Side-chain replacements in a minibinder against a HEAT repeat protein

The target was a HEAT repeat domain-containing protein from the Terrabacteria group, or possibly one domain of it: MYEKVDEVLSENSSDNYFFDDEFLYVRELLSGFTENDWKDLTHNLKNKEDKYKIRLAYCIDEETGMNGFNVLLELLHENDEVVEYALDSLRSFDGEPYKNLIISDMSIIGKAENLLKNASLPVKRILEAFLQQNK

The starting design was a 94-residue minibinder: GDKEKEKVLERLEEIKNSEDEKVLEKVGAVLEKLVEVVPEEEAEEYLKLVKEVFKKHKKFYEKKKLQITKRIYNAAAPEKQPLVKLLIDTIIGA

Modelled complex:
């Protein structure tokens, strides 16, 4: 399953096509990921383009469990636009154990606070919601 | 015109009443059209329906809010930005 996800995320498709259509297919594939698939994803992620990482972050939600959560945390070390989408997706991880892990990790909270300083209006509103959720 | 505004309301109502994720995915395009054709002084009726759509399908839309709001923010002409701000606040607050 990793190879199929990697193929779709690597496509040079338009953002509207991906965000309006293809993301549902990627979410379906992620729901079937084995531990080896997550391992392959994680091992290859560092070398991917920002567009790939943004699309991956967009597709990850709480249904992926701790594996998806850890991918999002790794993406917090990337360029700001990747981090914006990773923080947005972390908002779906609002139950335990995830909420405690987020609230107790000042590197996550600090990242959101730093991005907020120069955020465009949509990003500003999402970061405010993220910070309010994790007080 | 008036026909385009009516179509926006019809599409928003269709999306609100649908359980089909392929229909729900179309909200971004409908919101771009809303921004294009609805003047700010007429916006209240549309904002109310947008709020209902995002509340009805909260689980589906919650993680799409950033992408959707960035989409309409980046696409809109500068004179439309006051309306876009109202939409962003409506969508995020839903």
């Amino acid at each position: 399953m990793y190879e199929k996800v990697d193929e779709v995320l690597s496509e040079n498709s338009s953002d509207n096509y991906f965000f309006d259509d293809e993301f549902l297919y990627v979410r379906e594939l992620l729901s079937g990921f084995t531990e080896n698939d997550w391992k392959d994803l994680t091992h290859n992620l560092k070398n991917k383009e920002d567009k790939y990482k943004i699309r991956l972050a967009y597709c990850i939600d709480e249904e992926t469990g701790m594996n998806g959560f850890n991918v999002l945390l790794e993406l917090l070390h990337e360029n700001d636009e990747v981090v914006e989408y990773a923080l947005d997706s972390l908002r779906s991880f609002d139950g335990e154990p995830y909420k405690n892990l987020i609230i107790s990790d000042m590197s996550i909270i600090g990242k959101a606070e730093n991005l907020l300083k120069n955020a465009s209006l949509p990003v500003k509103r999402i970061l405010e919601a993220f910070l309010q959720q994790n007080k | 015109g008036d026909k385009e505004k009516e179509k926006v309301l019809e599409r928003l109502e269709e999306i609100k009443n649908s359980e089909d994720e392929k229909v729900l995915e179309k909200v971004g395009a409908v919101l771009e059209k809303l921004v294009e054709v609805v003047p700010e002084e007429e916006a209240e009726e549309y904002l109310k329906l947008v709020k209902e759509v995002f509340k009805k399908h909260k689980k589906f839309y919650e993680k799409k809010k950033l992408q959707i709001t960035k989409r309409i923010y980046n696409a809109a002409a500068p004179e439309k930005q006051p309306l876009v701000k109202l939409l962003i606040d409506t969508i995020i607050g839903a």

The site was mostly helical. It included the target's aromatic F19, F23, Y58 and Y85, the acidic D20, E81, E84 and D88, a nonpolar stretch of L121, P122, V123 and I126, and the basic R27, R91 and R125. All structures and changes in binding described here were computed, and none was measured. Each candidate was made from the best design so far, called the reference, and compared with it.

The first candidate changed F to H at position 60, in binder helix 4, where the phenylalanine lay against target F23. The replacement was expected to improve binding, and it entered the reference. H60 had no steady partner, and binder E21 and K63 lost contacts with target L24 and S89, respectively. Binder E25 was no longer near target D21, which may have eased repulsion, but the contacts did not clearly explain the gain.

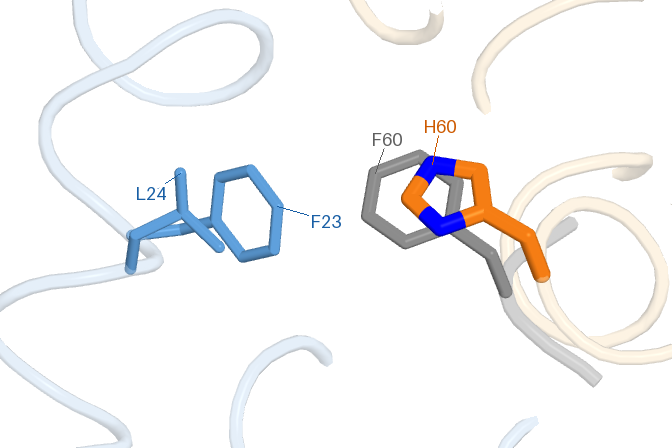
F to H at position 60 near target F23 and L24, with the old side chain gray, the new one orange and target residues blue. Throughout, dashed lines are the polar contacts of just the one model drawn; the text follows the consensus of the predictions, so the two can differ.

The next candidate combined K to R at position 22, in helix 2, with R to Y at position 71, in helix 5. K22 had formed a salt bridge with target D21, while R71 had formed one with target D20 and a hydrogen bond with N16. As a result of the pair, predicted affinity was lost, and the reference stood. Neither new residue held a steady contact. The missing salt bridges were a plausible cause, though this candidate could not separate their effects.

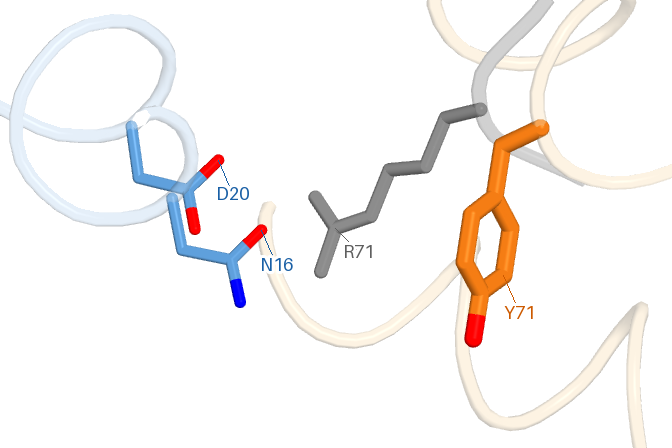
R to Y at position 71, with target N16 and D20.

Another candidate changed only R to K at position 71, the partner of target N16 and D20. The prediction flagged a loss of affinity, so arginine stayed. Lysine kept both the hydrogen bond and the salt bridge, leaving the result unexplained by contacts alone. Arginine's longer reach and flat guanidinium group may have given these bonds better geometry.

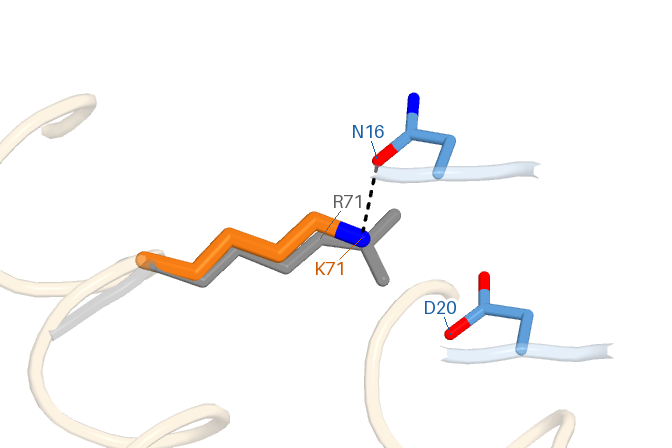
R to K at position 71, with target N16 and D20.

In helix 5, L to Y at position 66 was paired with Q to Y at position 67. L66 had nestled among target E84, Y85, D88, V123 and I126, and Q67 against target F19, Y58 and Y85. Upon these replacements, the complex was predicted to form far less readily, and both were dropped. Y66 kept the leucine's partners, reached target P122 and hydrogen-bonded to E84. Y67 kept F19 and bonded to target N16 but lost Y58 and Y85, while binder K70 also lost Y85. Two bulky rings probably fitted this surface poorly, although neither could be blamed alone.

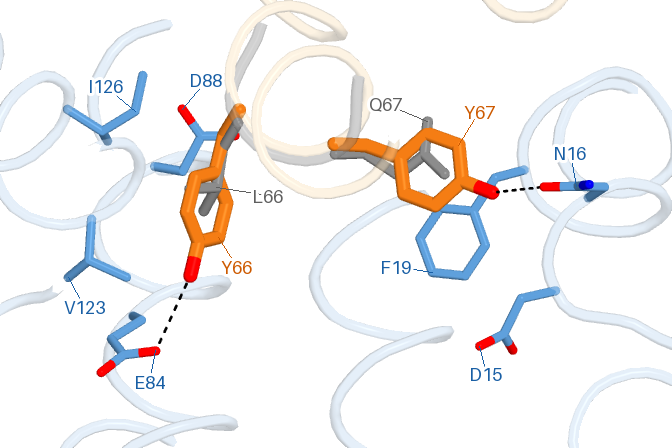
L to Y at position 66 and Q to Y at position 67, with target residues including N16, F19, E84, D88, V123 and I126.

In helix 6, K to E at position 85 reversed the charge of a residue that touched target L121 and sat near the positive R125. This was expected to leave binding about as it was, and the reference was kept. E85 still touched L121 but made no salt bridge with R125, so the original repulsion was probably minor.

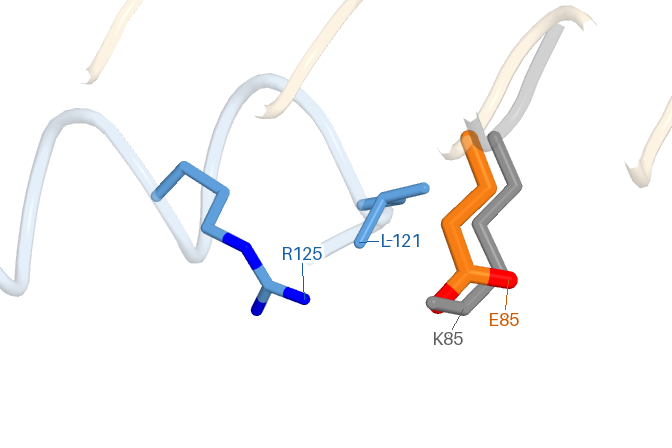
K to E at position 85, with target L121 and R125.

Y to F at position 73, in helix 5, removed the hydroxyl from a ring resting on target S120 and P122. Computed affinity was neither clearly gained nor lost, and tyrosine remained. Phenylalanine touched the same residues, suggesting that the ring supplied the contact and the hydroxyl added little.

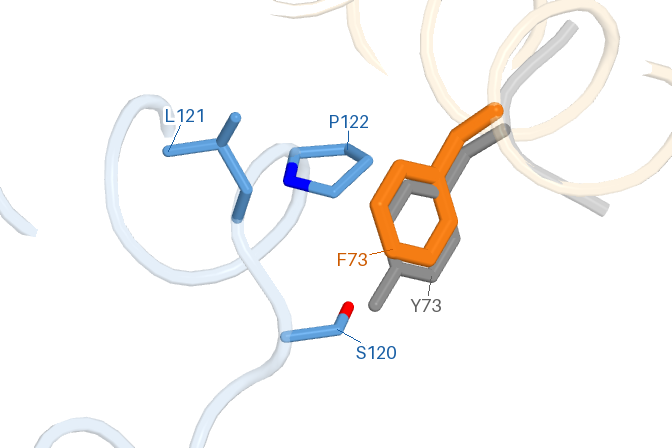
Y to F at position 73, with target S120, L121 and P122.

Q to K at position 67 put a charge where glutamine had lain against target F19, Y58 and Y85. The prediction flagged a large loss of affinity, and glutamine was retained. Lysine kept F19 and Y58 and gained a salt bridge with target D20, but it lost Y85, as tyrosine had. A compact, neutral amide apparently suited this aromatic cluster, where partly burying a charge may have cost more than the salt bridge returned.

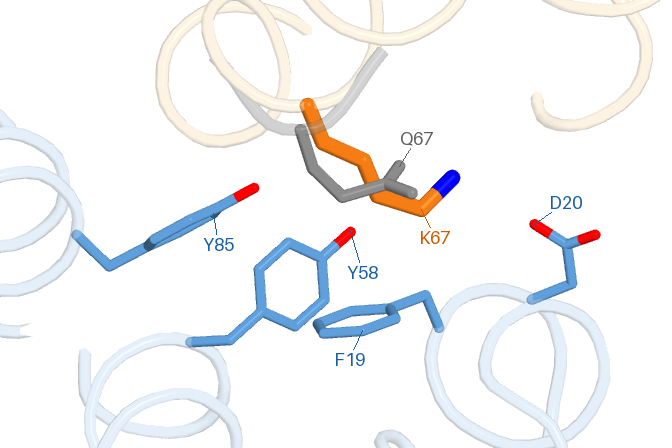
Q to K at position 67, with target F19, D20, Y58 and Y85.

K to N at position 63 altered the loop between helices 4 and 5. The lysine had hydrogen-bonded to the backbone of target I60, touched D61 and S92, and sat near the positive R27. Upon this replacement, the complex was predicted to form more readily, and the candidate became the reference. N63 only grazed the target, but binder L66 gained a backbone hydrogen bond to target D88, and binder K64 and K22 gained packing against target Y58 and L24, respectively. A shorter, neutral residue may have let its neighbors settle closer.

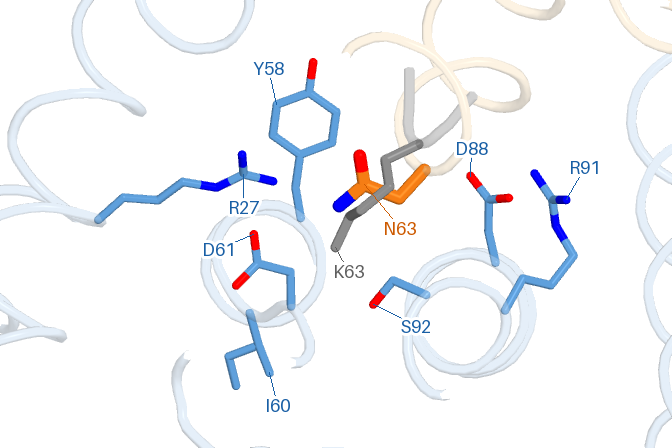
K to N at position 63, with target R27, Y58, I60, D61, D88, R91 and S92.

K to R at position 22 was then tried alone, where lysine paired with target D21 and touched L24. Binding was expected to stay much the same, so the reference did not change. Arginine held neither contact steadily, suggesting that both were dispensable. This pointed to position 71 as the source of the loss in the earlier pair, although the reference had since changed.

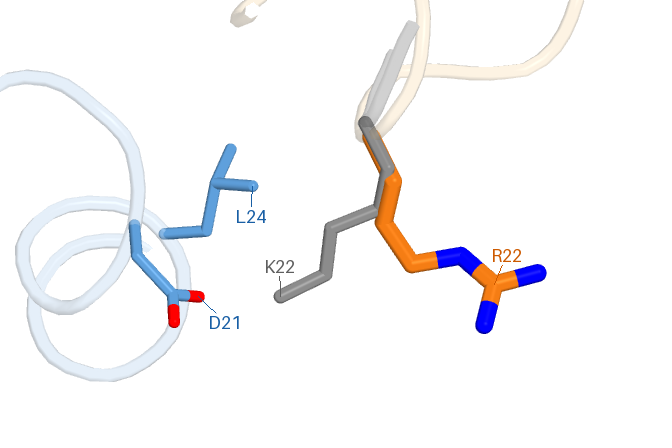
K to R at position 22, with target D21 and L24.

R to Q at position 71 came with D to Q at position 89, in helix 6. The old residues had formed salt bridges with target D20 and R125, respectively. As a result, predicted affinity fell sharply, and neither replacement was kept. Both glutamines lacked steady partners, and other contacts shifted, including new salt bridges from binder K26 to target D20 and from binder K59 to target E63. These apparently could not make up for the original pairs, whose separate contributions remained unresolved.

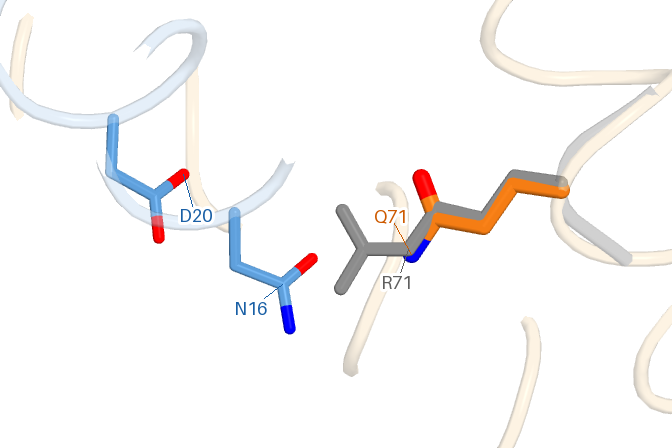
R to Q at position 71, with target N16 and D20.

R to H at position 71 exchanged the partner of target D20 for a shorter, mostly neutral ring. The calculation flagged an affinity loss, and the reference stood. Histidine made no steady contact, and binder K22 came away from target L24. Together with the lysine result, this suggested that the position needed arginine's shape as well as its charge.

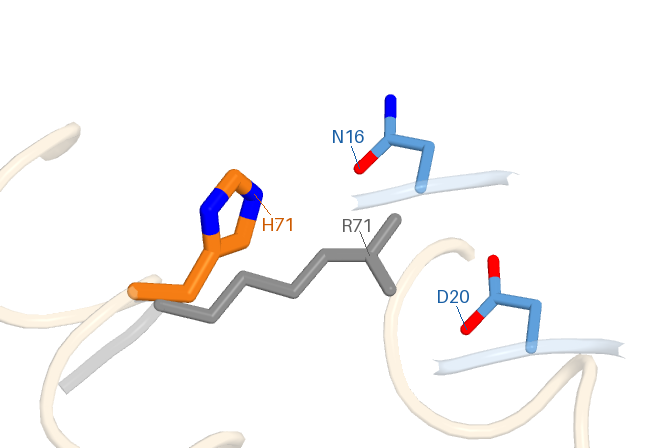
R to H at position 71, with target N16 and D20.

K to R at position 85 kept a positive charge where lysine touched target L121 near R125. The complex was predicted to form about as readily, and lysine stayed. Arginine also rested on L121. Since lysine, glutamate and arginine fared alike, their shared hydrocarbon stem probably sufficed for this contact.

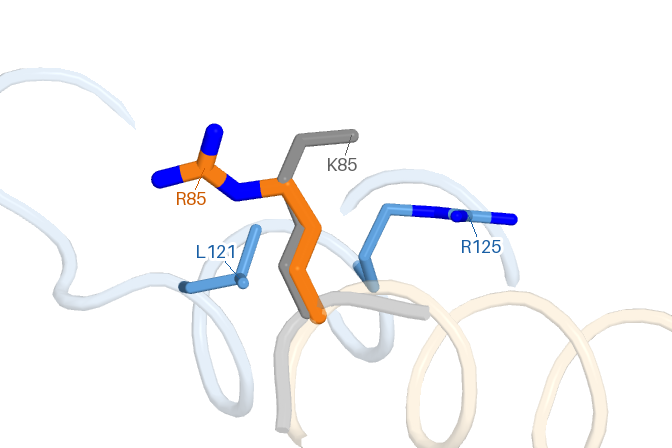
K to R at position 85, with target L121 and R125.

N to R at position 63 was combined with K to W at position 65, in helix 5. Both old residues had only brushed the target, N63 around D61 and S92, and K65 at D88, R91 and I126. The pair was expected to leave binding roughly unchanged and was not adopted. R63 touched S92 and formed salt bridges with target D61 and E62, but lay near target R27, while W65 rested on R91 and I126. Binder E62 lost its salt bridge with R91 and binder I92 its contact with I126, so gains and losses may have canceled.

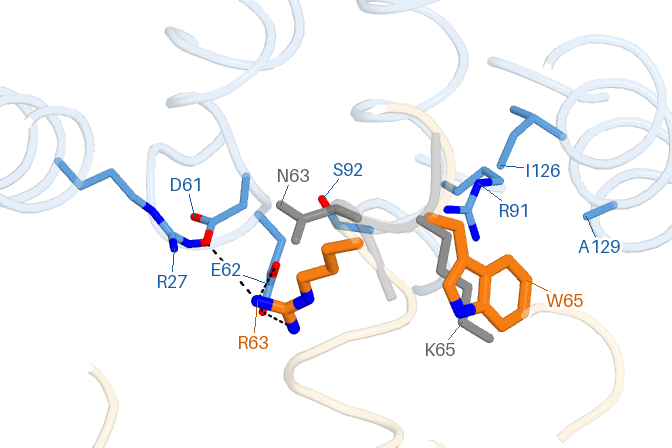
N to R at position 63 and K to W at position 65, with target residues including R27, D61, E62, R91, S92 and I126.

K to I at position 70, in helix 5, replaced a lysine that formed salt bridges with target E81 and E84 and lay along Y85 and P122. Modelled affinity was neither appreciably gained nor lost, and the reference was kept. Isoleucine preserved only the packing. The salt bridges may have barely repaid the cost of taking their charges out of water.

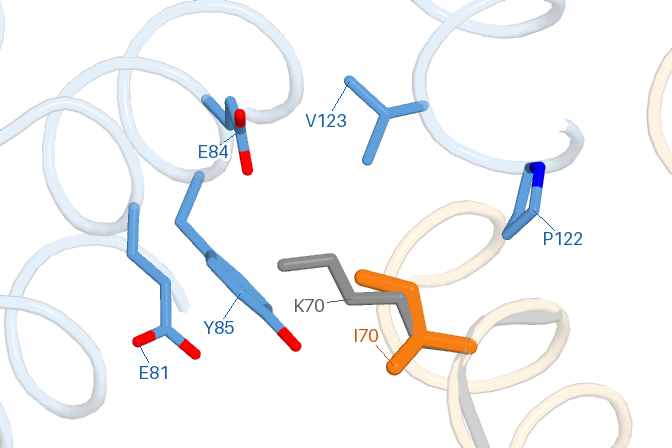
K to I at position 70, with target E81, E84, Y85, P122 and V123.

E to A at position 25, in helix 2, came with I to V at position 92, in helix 6. E25 had touched target F23 and the like-charged D20, and I92 had touched target R125 and I126. The prediction flagged a gain in affinity, and both replacements entered the reference. The smaller residues kept those partners, although binder K22 lost target L24 and binder K64 lost a hydrogen bond to target Y58. Relief of repulsion with D20 was a likely reason, but neither replacement was tested alone.

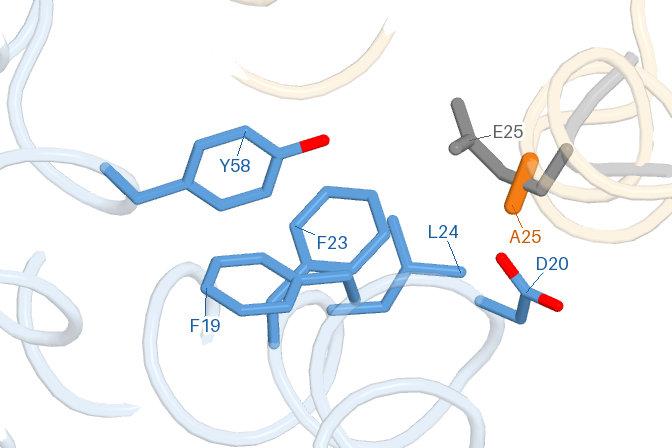
E to A at position 25, with target F19, D20, F23, L24 and Y58.

K to G at position 65 removed a side chain that only skimmed target D88, R91 and I126. Upon this replacement, the complex was predicted to form about as readily, and lysine remained. Glycine made a backbone hydrogen bond to D88, and binder N63 bonded to the backbone of target Y58, while binder E62 lost its hydrogen bond and salt bridge with R91. These shifts may have offset one another.

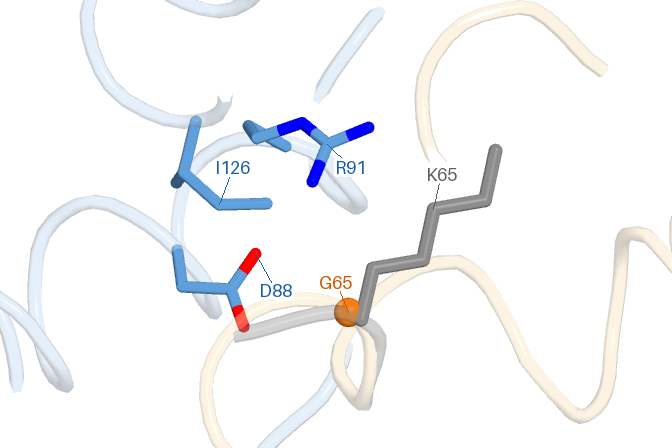
K to G at position 65, with target D88, R91 and I126.

The best design overall carried A25, H60, N63 and V92, had a confidently modelled interface, and was predicted to bind far better than the start: GDKEKEKVLERLEEIKNSEDEKVLAKVGAVLEKLVEVVPEEEAEEYLKLVKEVFKKHKKHYENKKLQITKRIYNAAAPEKQPLVKLLIDTIVGA

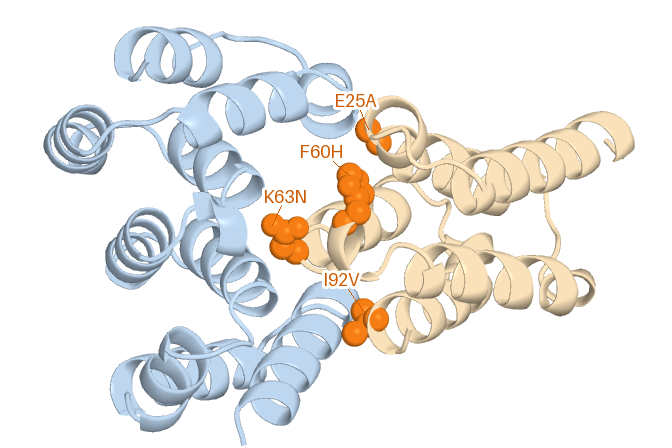
The whole final complex, with the target pale blue, the binder pale orange and the side chains that differ from the start as orange spheres.

The predictions favored an interface built on binder helix 5, above all a neutral glutamine at 67 against target F19, Y58 and Y85, and an arginine at 71 paired with target D20. Leucine at 66 against target Y85, V123 and I126 and aspartate at 89 opposite target R125 also seemed worth keeping, though each was changed only in a pair. Around this core, they favored histidine over phenylalanine at 60, a short neutral residue at 63, and alanine at 25 together with valine at 92. Binder positions 70, 73 and 85 tolerated replacements that preserved their packing, and 22 and 65 were also permissive. The changes to avoid, by these predictions, were lysine at 67, bulky rings at both 66 and 67, and giving up arginine at 71, even for another positive residue.